# Side-chain swaps in a minibinder against MraZ

The starting design is a 63-residue minibinder that sets its three helices against the bacterial transcriptional regulator MraZ.

Target sequence: MLIGQYRHSLDGKNRLFIPARLRQNVRKFIITSGLEGCLFVYTPENWRKITERLKTLPLTKADARKFLRTFLSGANECPVDDQGRILIPKTLCSYANIRKEVIVVGVLDRVEIWSKSNWERYQKEAEKQFVEVAEKLVDLGI

Starting binder sequence: SDPDEEELYRLAEAALAAKPKKGSPAFRRFIKALARIMKKYEGTDRDPEVKGVAFALFREIIN

Structure prediction before any mutation:
């Protein structure tokens, strides 16, 4: 999957165009609540892979069980229409603060959908974390 | 097939596979490559896109 960032808007029926490079010729996506107020979007093949891996994890911590419950139970199958669009469920739009403008990002073996405001906040926070980690590596001479 | 993208993907996968994930040589190589590649595109019209991808990959590794 090619890494990329794309700006798009939902149409009047809450449908979002998925860039052709990210569609991978699939007929549907699985969409669920992601981390940091985004949506995670998987092909059926990648969804199977991640769910198989998750089945093998020990679930001794309450936070891990809560995440997995939300992640798995919130998953929706979203068919791709003839124009390459998916209908995003209203509950997921509310979760991700998605109204009209979105940022679509390919990351490793998934796609993420962000509201513009959540994306900007996330980027600022991620940059701060990155600087802290990078400075520690320089300070240690490693 | 962007060579910078391929390098970041390869280093990200190595960092994820390493144990411990954080503090490993693979993790340090990944962080250094992120810094170098973001600097390379700083101020260009690709700057926002490269930073967006870089921080998404960083978040995947750090979490």
């Amino acid at each position: 999957m090619l890494i990329g960032q794309y700006r798009h808007s939902l149409d009047g029926k809450n449908r979002l165009f998925i860039p052709a490079r990210l569609r991978q010729n699939v007929r549907k996506f699985i969409i669920t609540s992601g981390l940091e107020g985004c949506l995670f979007v998987y092909t059926p093949e990648n969804w199977r892979k991640i769910t198989e891996r998750l089945k093998t994890l020990p679930l001794t911590k309450a936070d891990a069980r809560k995440f997995l419950r939300t992640f798995l139970s919130g998953a929706n199958e979203c068919p791709v229409d003839d124009q390459g669009r998916i209908l995003i469920p209203k509950t997921l739009c509310s979760y991700a603060n998605i109204r009209k403008e979105v940022i679509v990002v390919g990351v490793l073996d998934r796609v993420e959908i962000w509201s513009k405001s959540n994306w900007e906040r996330y980027q600022k926070e991620a940059e701060k974390q990155f600087v802290e980690v990078a400075e520690k590596l320089v300070d240690l001479g490693i | 097939s962007d060579p910078d993208e391929e390098e970041l993907y390869r280093l990200a996968e190595a960092a994820l596979a390493a144990k411990p994930k954080k503090g490993s040589p693979a993790f340090r190589r990944f962080i250094k490559a992120l810094a170098r590649i973001m600097k390379k595109y700083e101020g260009t019209d690709r700057d926002p896109e490269v930073k967006g991808v870089a921080f998404a990959l960083f978040r995947e590794i750090i979490n």

Binder helix 1 lies against the target's N-terminal residues and L108. Helices 2 and 3 gather hydrophobic side chains around F130 and V133 on a target helix, and helix 3 also reaches the charged target strand residues R110 and E112. All structures described here, and all gains, losses and ties, are computed rather than measured. Each variant is made from the best binder so far, the incumbent, and compared with it.

## F58M

Binder F58, in helix 3, rests against target Q129, F130 and V133. In simulations of the complex, the F58M variant is predicted to bind far less favorably than the incumbent. It has no reliable pose, so its contacts are unknown, but flexible methionine may be a poor substitute for a broad, rigid ring.

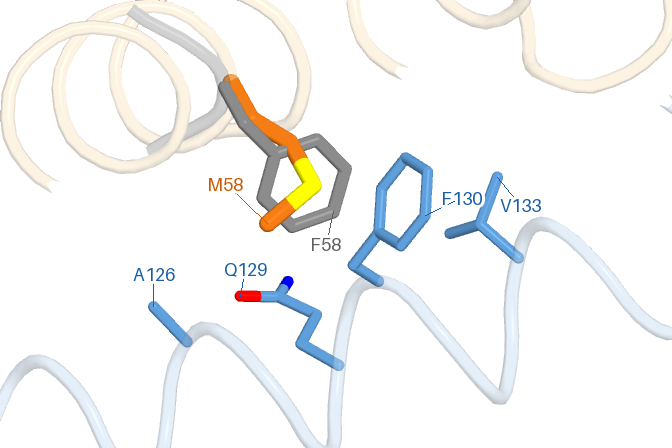
F58M, with the old side chain in gray, the new one in orange, and target A126, Q129, F130 and V133 in blue. The close-ups each come from a single predicted structure, whose polar contacts are dashed; the text counts only contacts that most of the models share.

## M38W

Binder M38 meets target F130 from helix 2. With M38W, the predicted interaction is severely undermined. The binder can no longer be placed with confidence, possibly because the bulky indole does not fit among the side chains surrounding target F130.

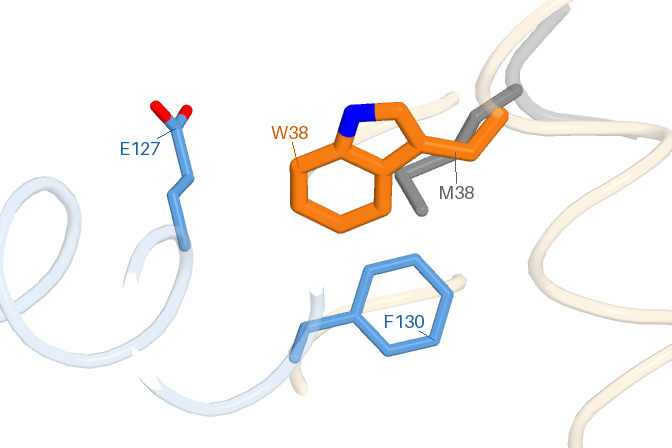
M38W beside target E127 and F130.

## R28M

Binder R28, also in helix 2, lies against target L137 and I142. The computed effect of R28M on binding is unfavorable. Methionine keeps both partners, so local contacts do not explain the loss. Farther away, binder E5 and Y9 lose packing against target I3 and L108, respectively.

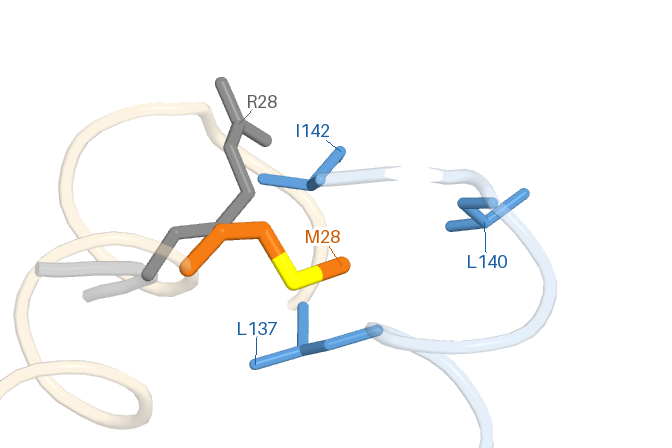
R28M with target L137, L140 and I142.

## F55L

Binder F55, in helix 3, covers target Q123, A126, E127 and F130, and its backbone hydrogen bonds to target Y122. The F55L variant is predicted to bind about as favorably as the incumbent, which stays in place. Leucine loses target Y122 and Q123 but keeps the rest. A new salt bridge from binder K51 to target E127 may compensate.

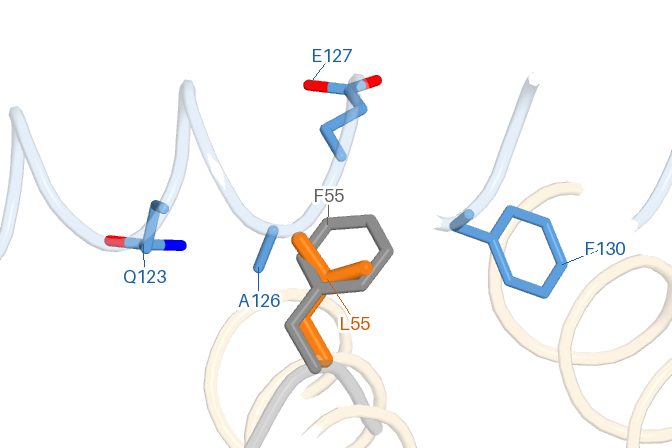
F55L against target Q123, A126, E127 and F130.

## R59W

Binder R59, in helix 3, forms a salt bridge with target E112 and both packs against and hydrogen bonds to target Y122, but sits near the like charge of target R110. R59W undermines the modelled interaction. Tryptophan touches target E36, Y122, E125, A126 and Q129, while binder E60 loses target L108. The wider coverage apparently does not repay the lost polar bonds and the cost of housing a large ring.

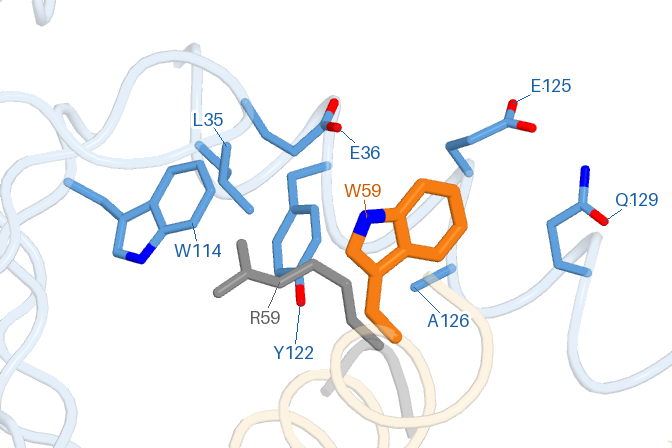
R59W among target residues including E36, Y122, E125, A126 and Q129.

## G52I

Binder G52, in helix 3, only grazes target Q5, W119 and Q123. The predicted effect of G52I on binding is unfavorable. Isoleucine does pack against target Q5, V105 and W119, but a branched side chain may crowd a spot where glycine lets the helix approach closely.

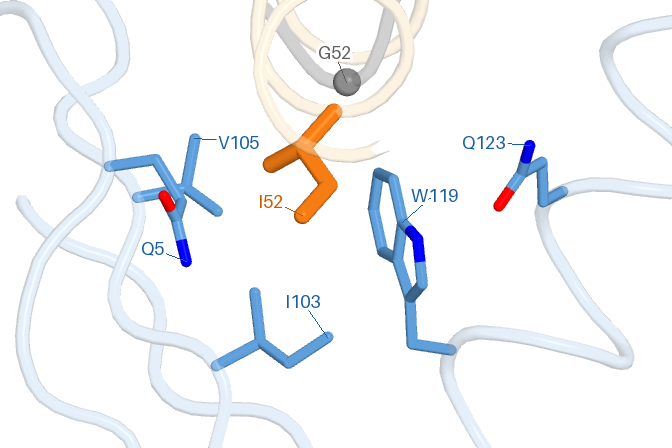
G52I with target Q5, I103, V105, W119 and Q123.

## G52L

Leucine now replaces the same glycine, at the fringe of target Q5, W119 and Q123. The G52L variant is computed to bind less favorably than the incumbent and has no dependable pose. Since leucine suits helices better than isoleucine does, the shared loss suggests that space is the limitation.

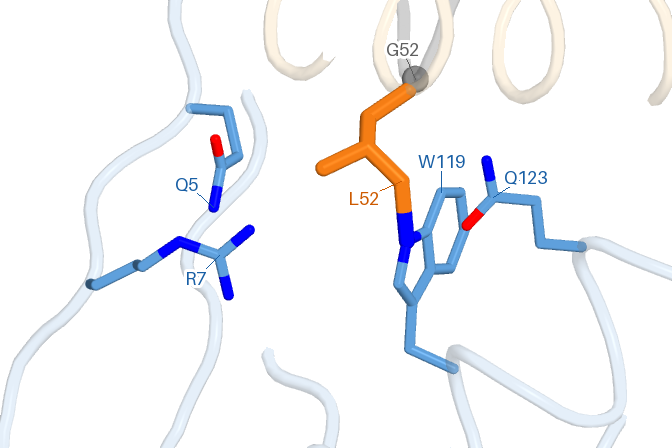
G52L with target Q5, R7, W119 and Q123.

## Y9W + F27V

Binder Y9, in helix 1, packs against target I3 and L108 and hydrogen bonds to the latter's backbone, while binder F27, in helix 2, touches target V133. Together, Y9W + F27V greatly weaken the predicted interaction, leaving the pose uncertain. Losing the tyrosine hydroxyl or shortening the reach toward target V133 could each matter, and their effects cannot be separated.

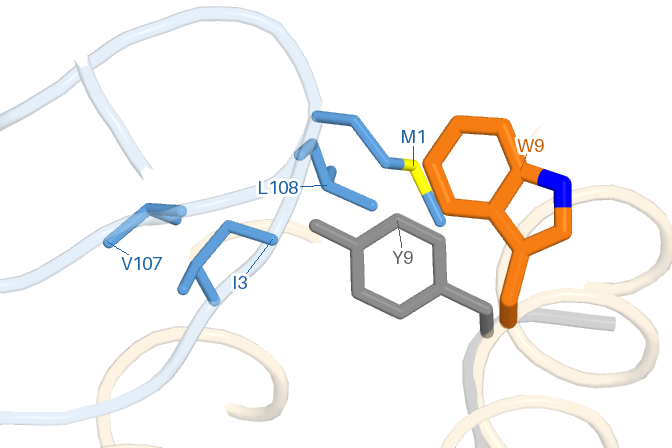
Y9W with target M1, I3, V107 and L108.

## F58V

Valine replaces the binder ring that lies on target Q129, F130 and V133. The computed effect of F58V on binding is strongly unfavorable, and no trustworthy pose emerges. Taken with F58M, this suggests that hydrophobicity alone is insufficient here and that the size and flatness of phenylalanine matter.

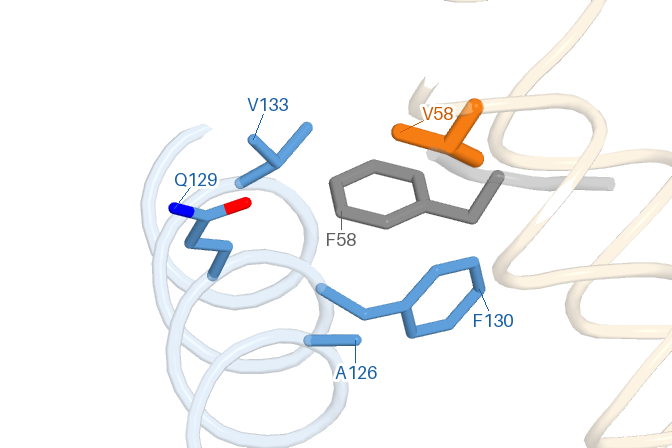
F58V facing target A126, Q129, F130 and V133.

## R59M

Methionine removes the charge of binder R59, which contacts target Y122 and E112 and lies near target R110. In simulations, the R59M variant is predicted to bind more favorably than the incumbent, and it takes its place. Methionine packs along target Y122, A126 and Q129, and the backbone of binder G52 gains a hydrogen bond to target Q123. A slim, neutral chain plausibly fits this helical surface while escaping repulsion from target R110, outweighing the lost salt bridge.

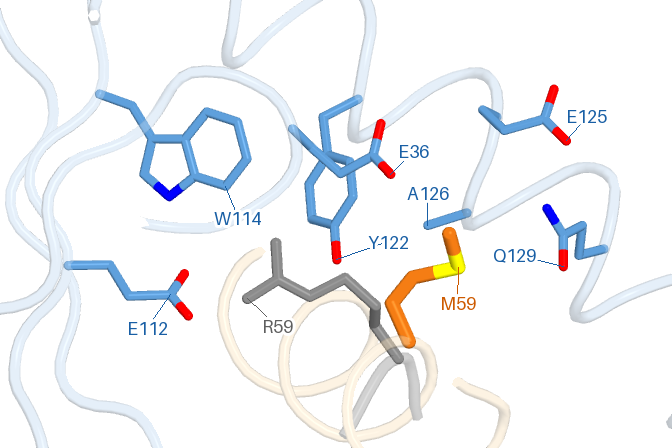
R59M among target residues including E112, Y122, A126 and Q129.

## K51Y + L57Q

In helix 3 of the R59M incumbent, K51 brushes target Q123 and L57 rests on target L108. With K51Y + L57Q, the modelled interaction is severely undermined, and the binder's placement becomes unreliable. A polar amide may be a poor partner for target L108, although the added tyrosine could also be responsible.

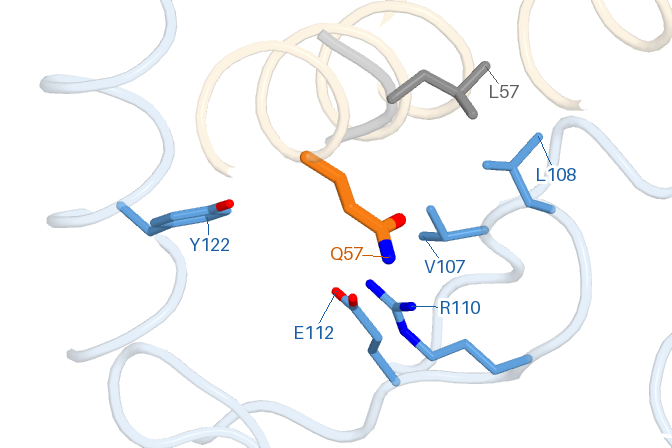
L57Q, laid onto the earlier design's pose, with target V107, L108, R110, E112 and Y122.

## L16P

Binder L16, in helix 1, makes only glancing contact with target L108. The predicted effect of L16P on binding is strongly unfavorable. Proline has no lasting target contact, and the helix engages differently: binder L8 and A12 meet the target's N-terminal residues, while binder E5 loses its hydrogen bond to the target I3 backbone and binder Y9 its packing on target L108. Proline, lacking a backbone amide hydrogen, probably distorts the helix.

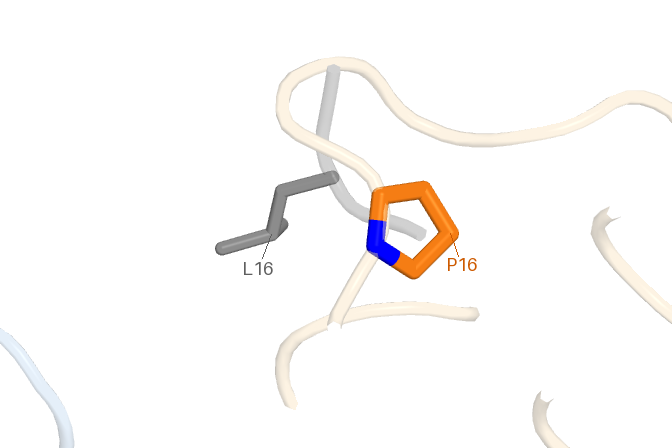
L16P, with the old binder laid onto the new pose and no target residue close enough to draw.

## F55L on the R59M background

With M59 present, binder F55 still spans target Q123, A126, E127 and F130. The F55L variant is predicted to bind less favorably than the incumbent. Leucine again gives up target Q123, and this time binder G52 and E5 also lose their hydrogen bonds to the target. Those losses may explain why a previously neutral swap now carries a cost.

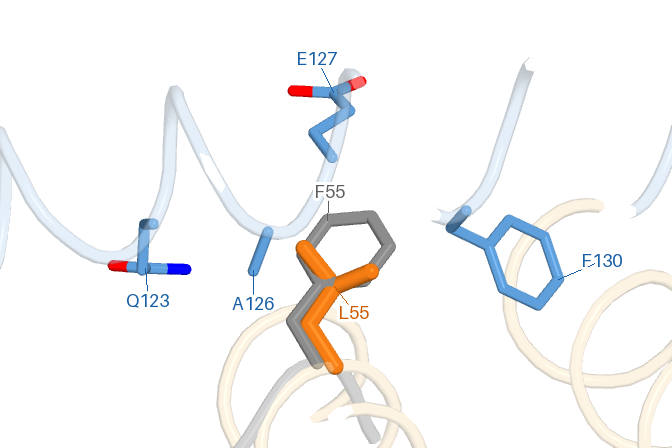
F55L with target Q123, A126, E127 and F130.

## N63F

Binder N63, the C-terminal loop residue, lies just within reach of target Y122. N63F greatly undermines the computed interaction. No reliable pose is found, and the slight original contact does not explain so large a loss.

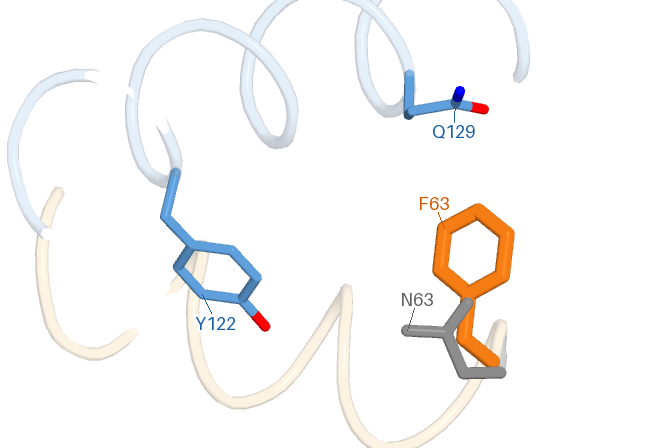
N63F near target Y122 and Q129.

## M38I

Isoleucine replaces binder M38, the helix 2 methionine beside target F130. The predicted effect of M38I on binding is roughly neutral, and the incumbent is retained. Isoleucine preserves that contact. Set against M38W, this suggests room for a medium-sized hydrophobic side chain but not a very large one.

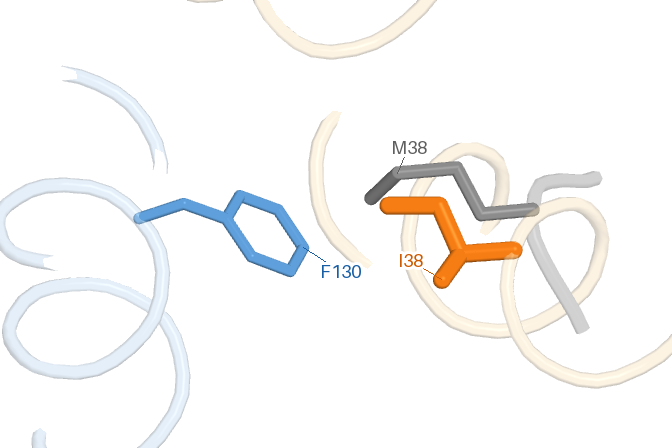
M38I beside target F130.

## E13K

Binder E13, in helix 1, has no persistent contact with the target. The E13K variant is computed to bind more favorably than the incumbent, and the swap is carried forward with R59M. Lysine makes no persistent contact either, so direct contacts do not explain the gain. The charge reversal may act at longer range, perhaps toward target D109.

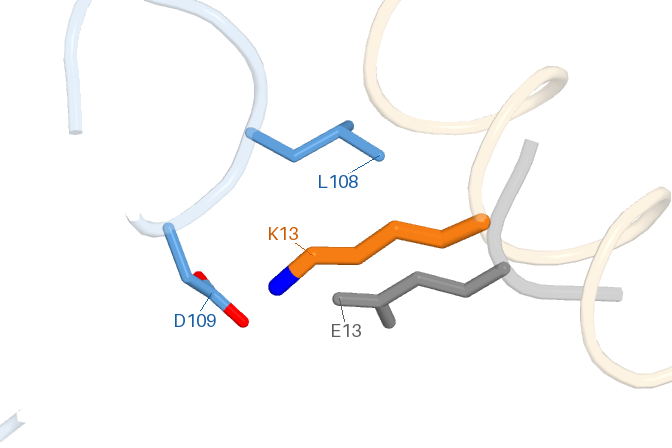
E13K with target L108 and D109.

## M59F

Binder M59 lies along target Y122, A126 and Q129. With M59F, the predicted interaction is severely undermined. Phenylalanine keeps these partners and adds target E125, so no lost contact accounts for the result. As with tryptophan, a rigid ring seems to suit this site less well than a flexible chain.

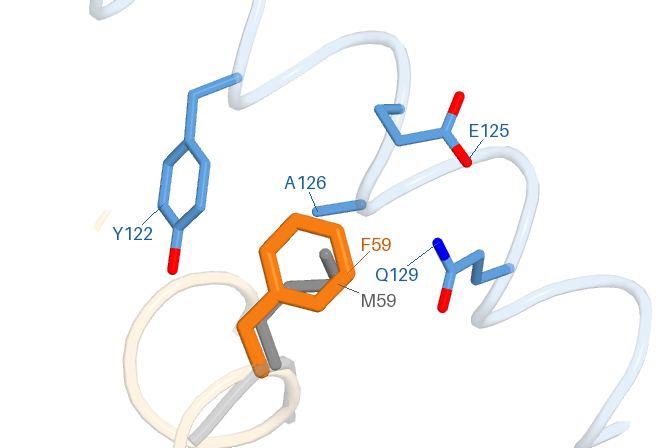
M59F against target Y122, E125, A126 and Q129.

## E5I + P48E

In the incumbent, E5 of helix 1 only skims target I3, and P48 of helix 3 only skims target Q5. The computed effect of E5I + P48E on binding is favorable, and both swaps are kept. The new residues remain peripheral, with binder I5 near target I3 and binder E48 near target Q5 and R7. However, binder E6 gains a salt bridge with target R21, and binder Y9 hydrogen bonds to the backbone of target G4 and G106. A better seating of helix 1 may outweigh losses elsewhere, such as binder R28 leaving target L137, but neither swap can be credited alone.

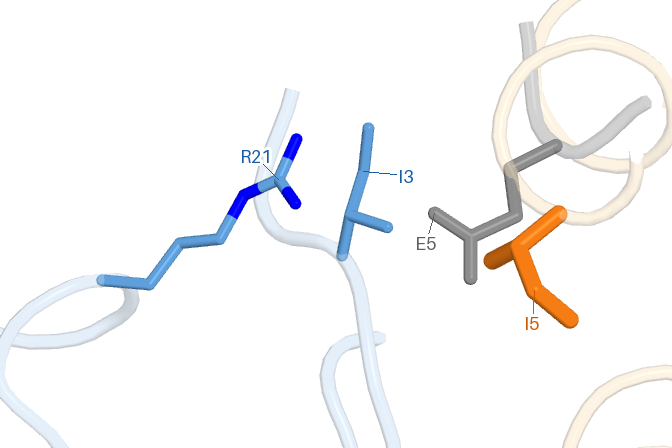
E5I with target I3 and R21.

## K13E + L34R

Binder K13 now rests on target M1, and binder L34, in helix 2, on target F130. The K13E + L34R variant is predicted to bind less favorably than the incumbent. Both new residues keep those partners, but binder M38 and F55 lose target F130. Arginine may disturb this hydrophobic cluster, although K13E also reverses an earlier gain, so the loss cannot be apportioned.

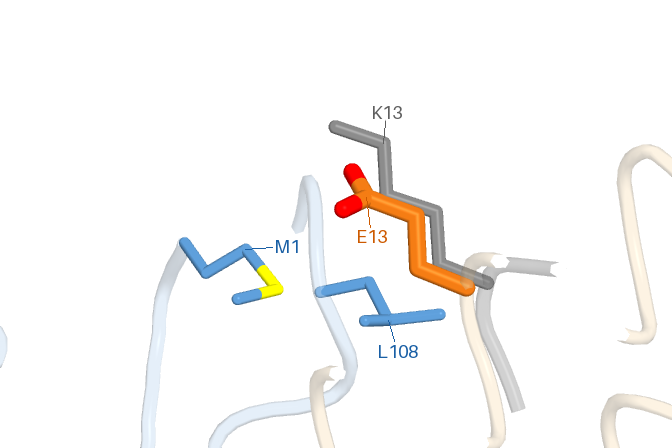
K13E with target M1 and L108.

## R59M + E13K + E5I + P48E

The best design overall carries these four swaps and is predicted to bind far more favorably than the starting design, with a confidently modelled interface.

Final binder sequence: SDPDIEELYRLAKAALAAKPKKGSPAFRRFIKALARIMKKYEGTDRDEEVKGVAFALFMEIIN

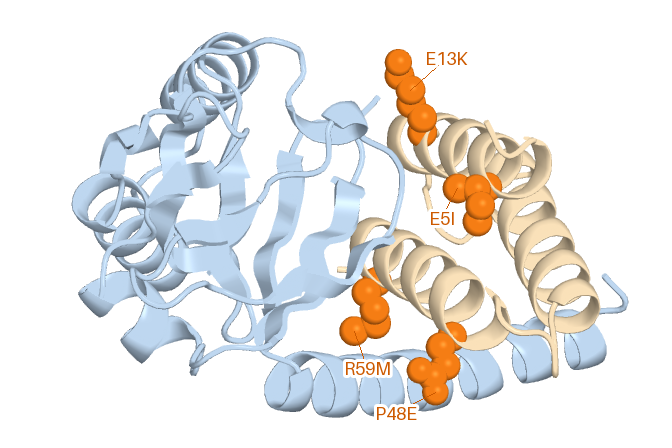
The whole final complex, with the target in pale blue, the binder in pale orange and side chains that differ from the start as orange spheres.

The predictions favor a binder that surrounds target F130 and V133 with hydrophobic side chains, here binder F27, I31, L34, M38, F55 and F58. Phenylalanine is strongly preferred at binder position 58 and is the safer choice at 55, while 38 accepts methionine or isoleucine. At binder position 59, facing target Y122, A126 and Q129, flexible, neutral methionine fares best of the residues tried.

Around this core, the favored design has Y9 hydrogen bonding to the target backbone, E6 and E60 pairing with target R21 and R110, lysine at position 13, and I5 together with E48. The predictions argue against aromatic rings at binder position 59, tryptophan at 38, bulky replacements for G52, methionine at 28, phenylalanine at 63 and proline within helix 1. Broader contact alone is a poor guide on this target, where the favored side chains appear to be those matched to the available space.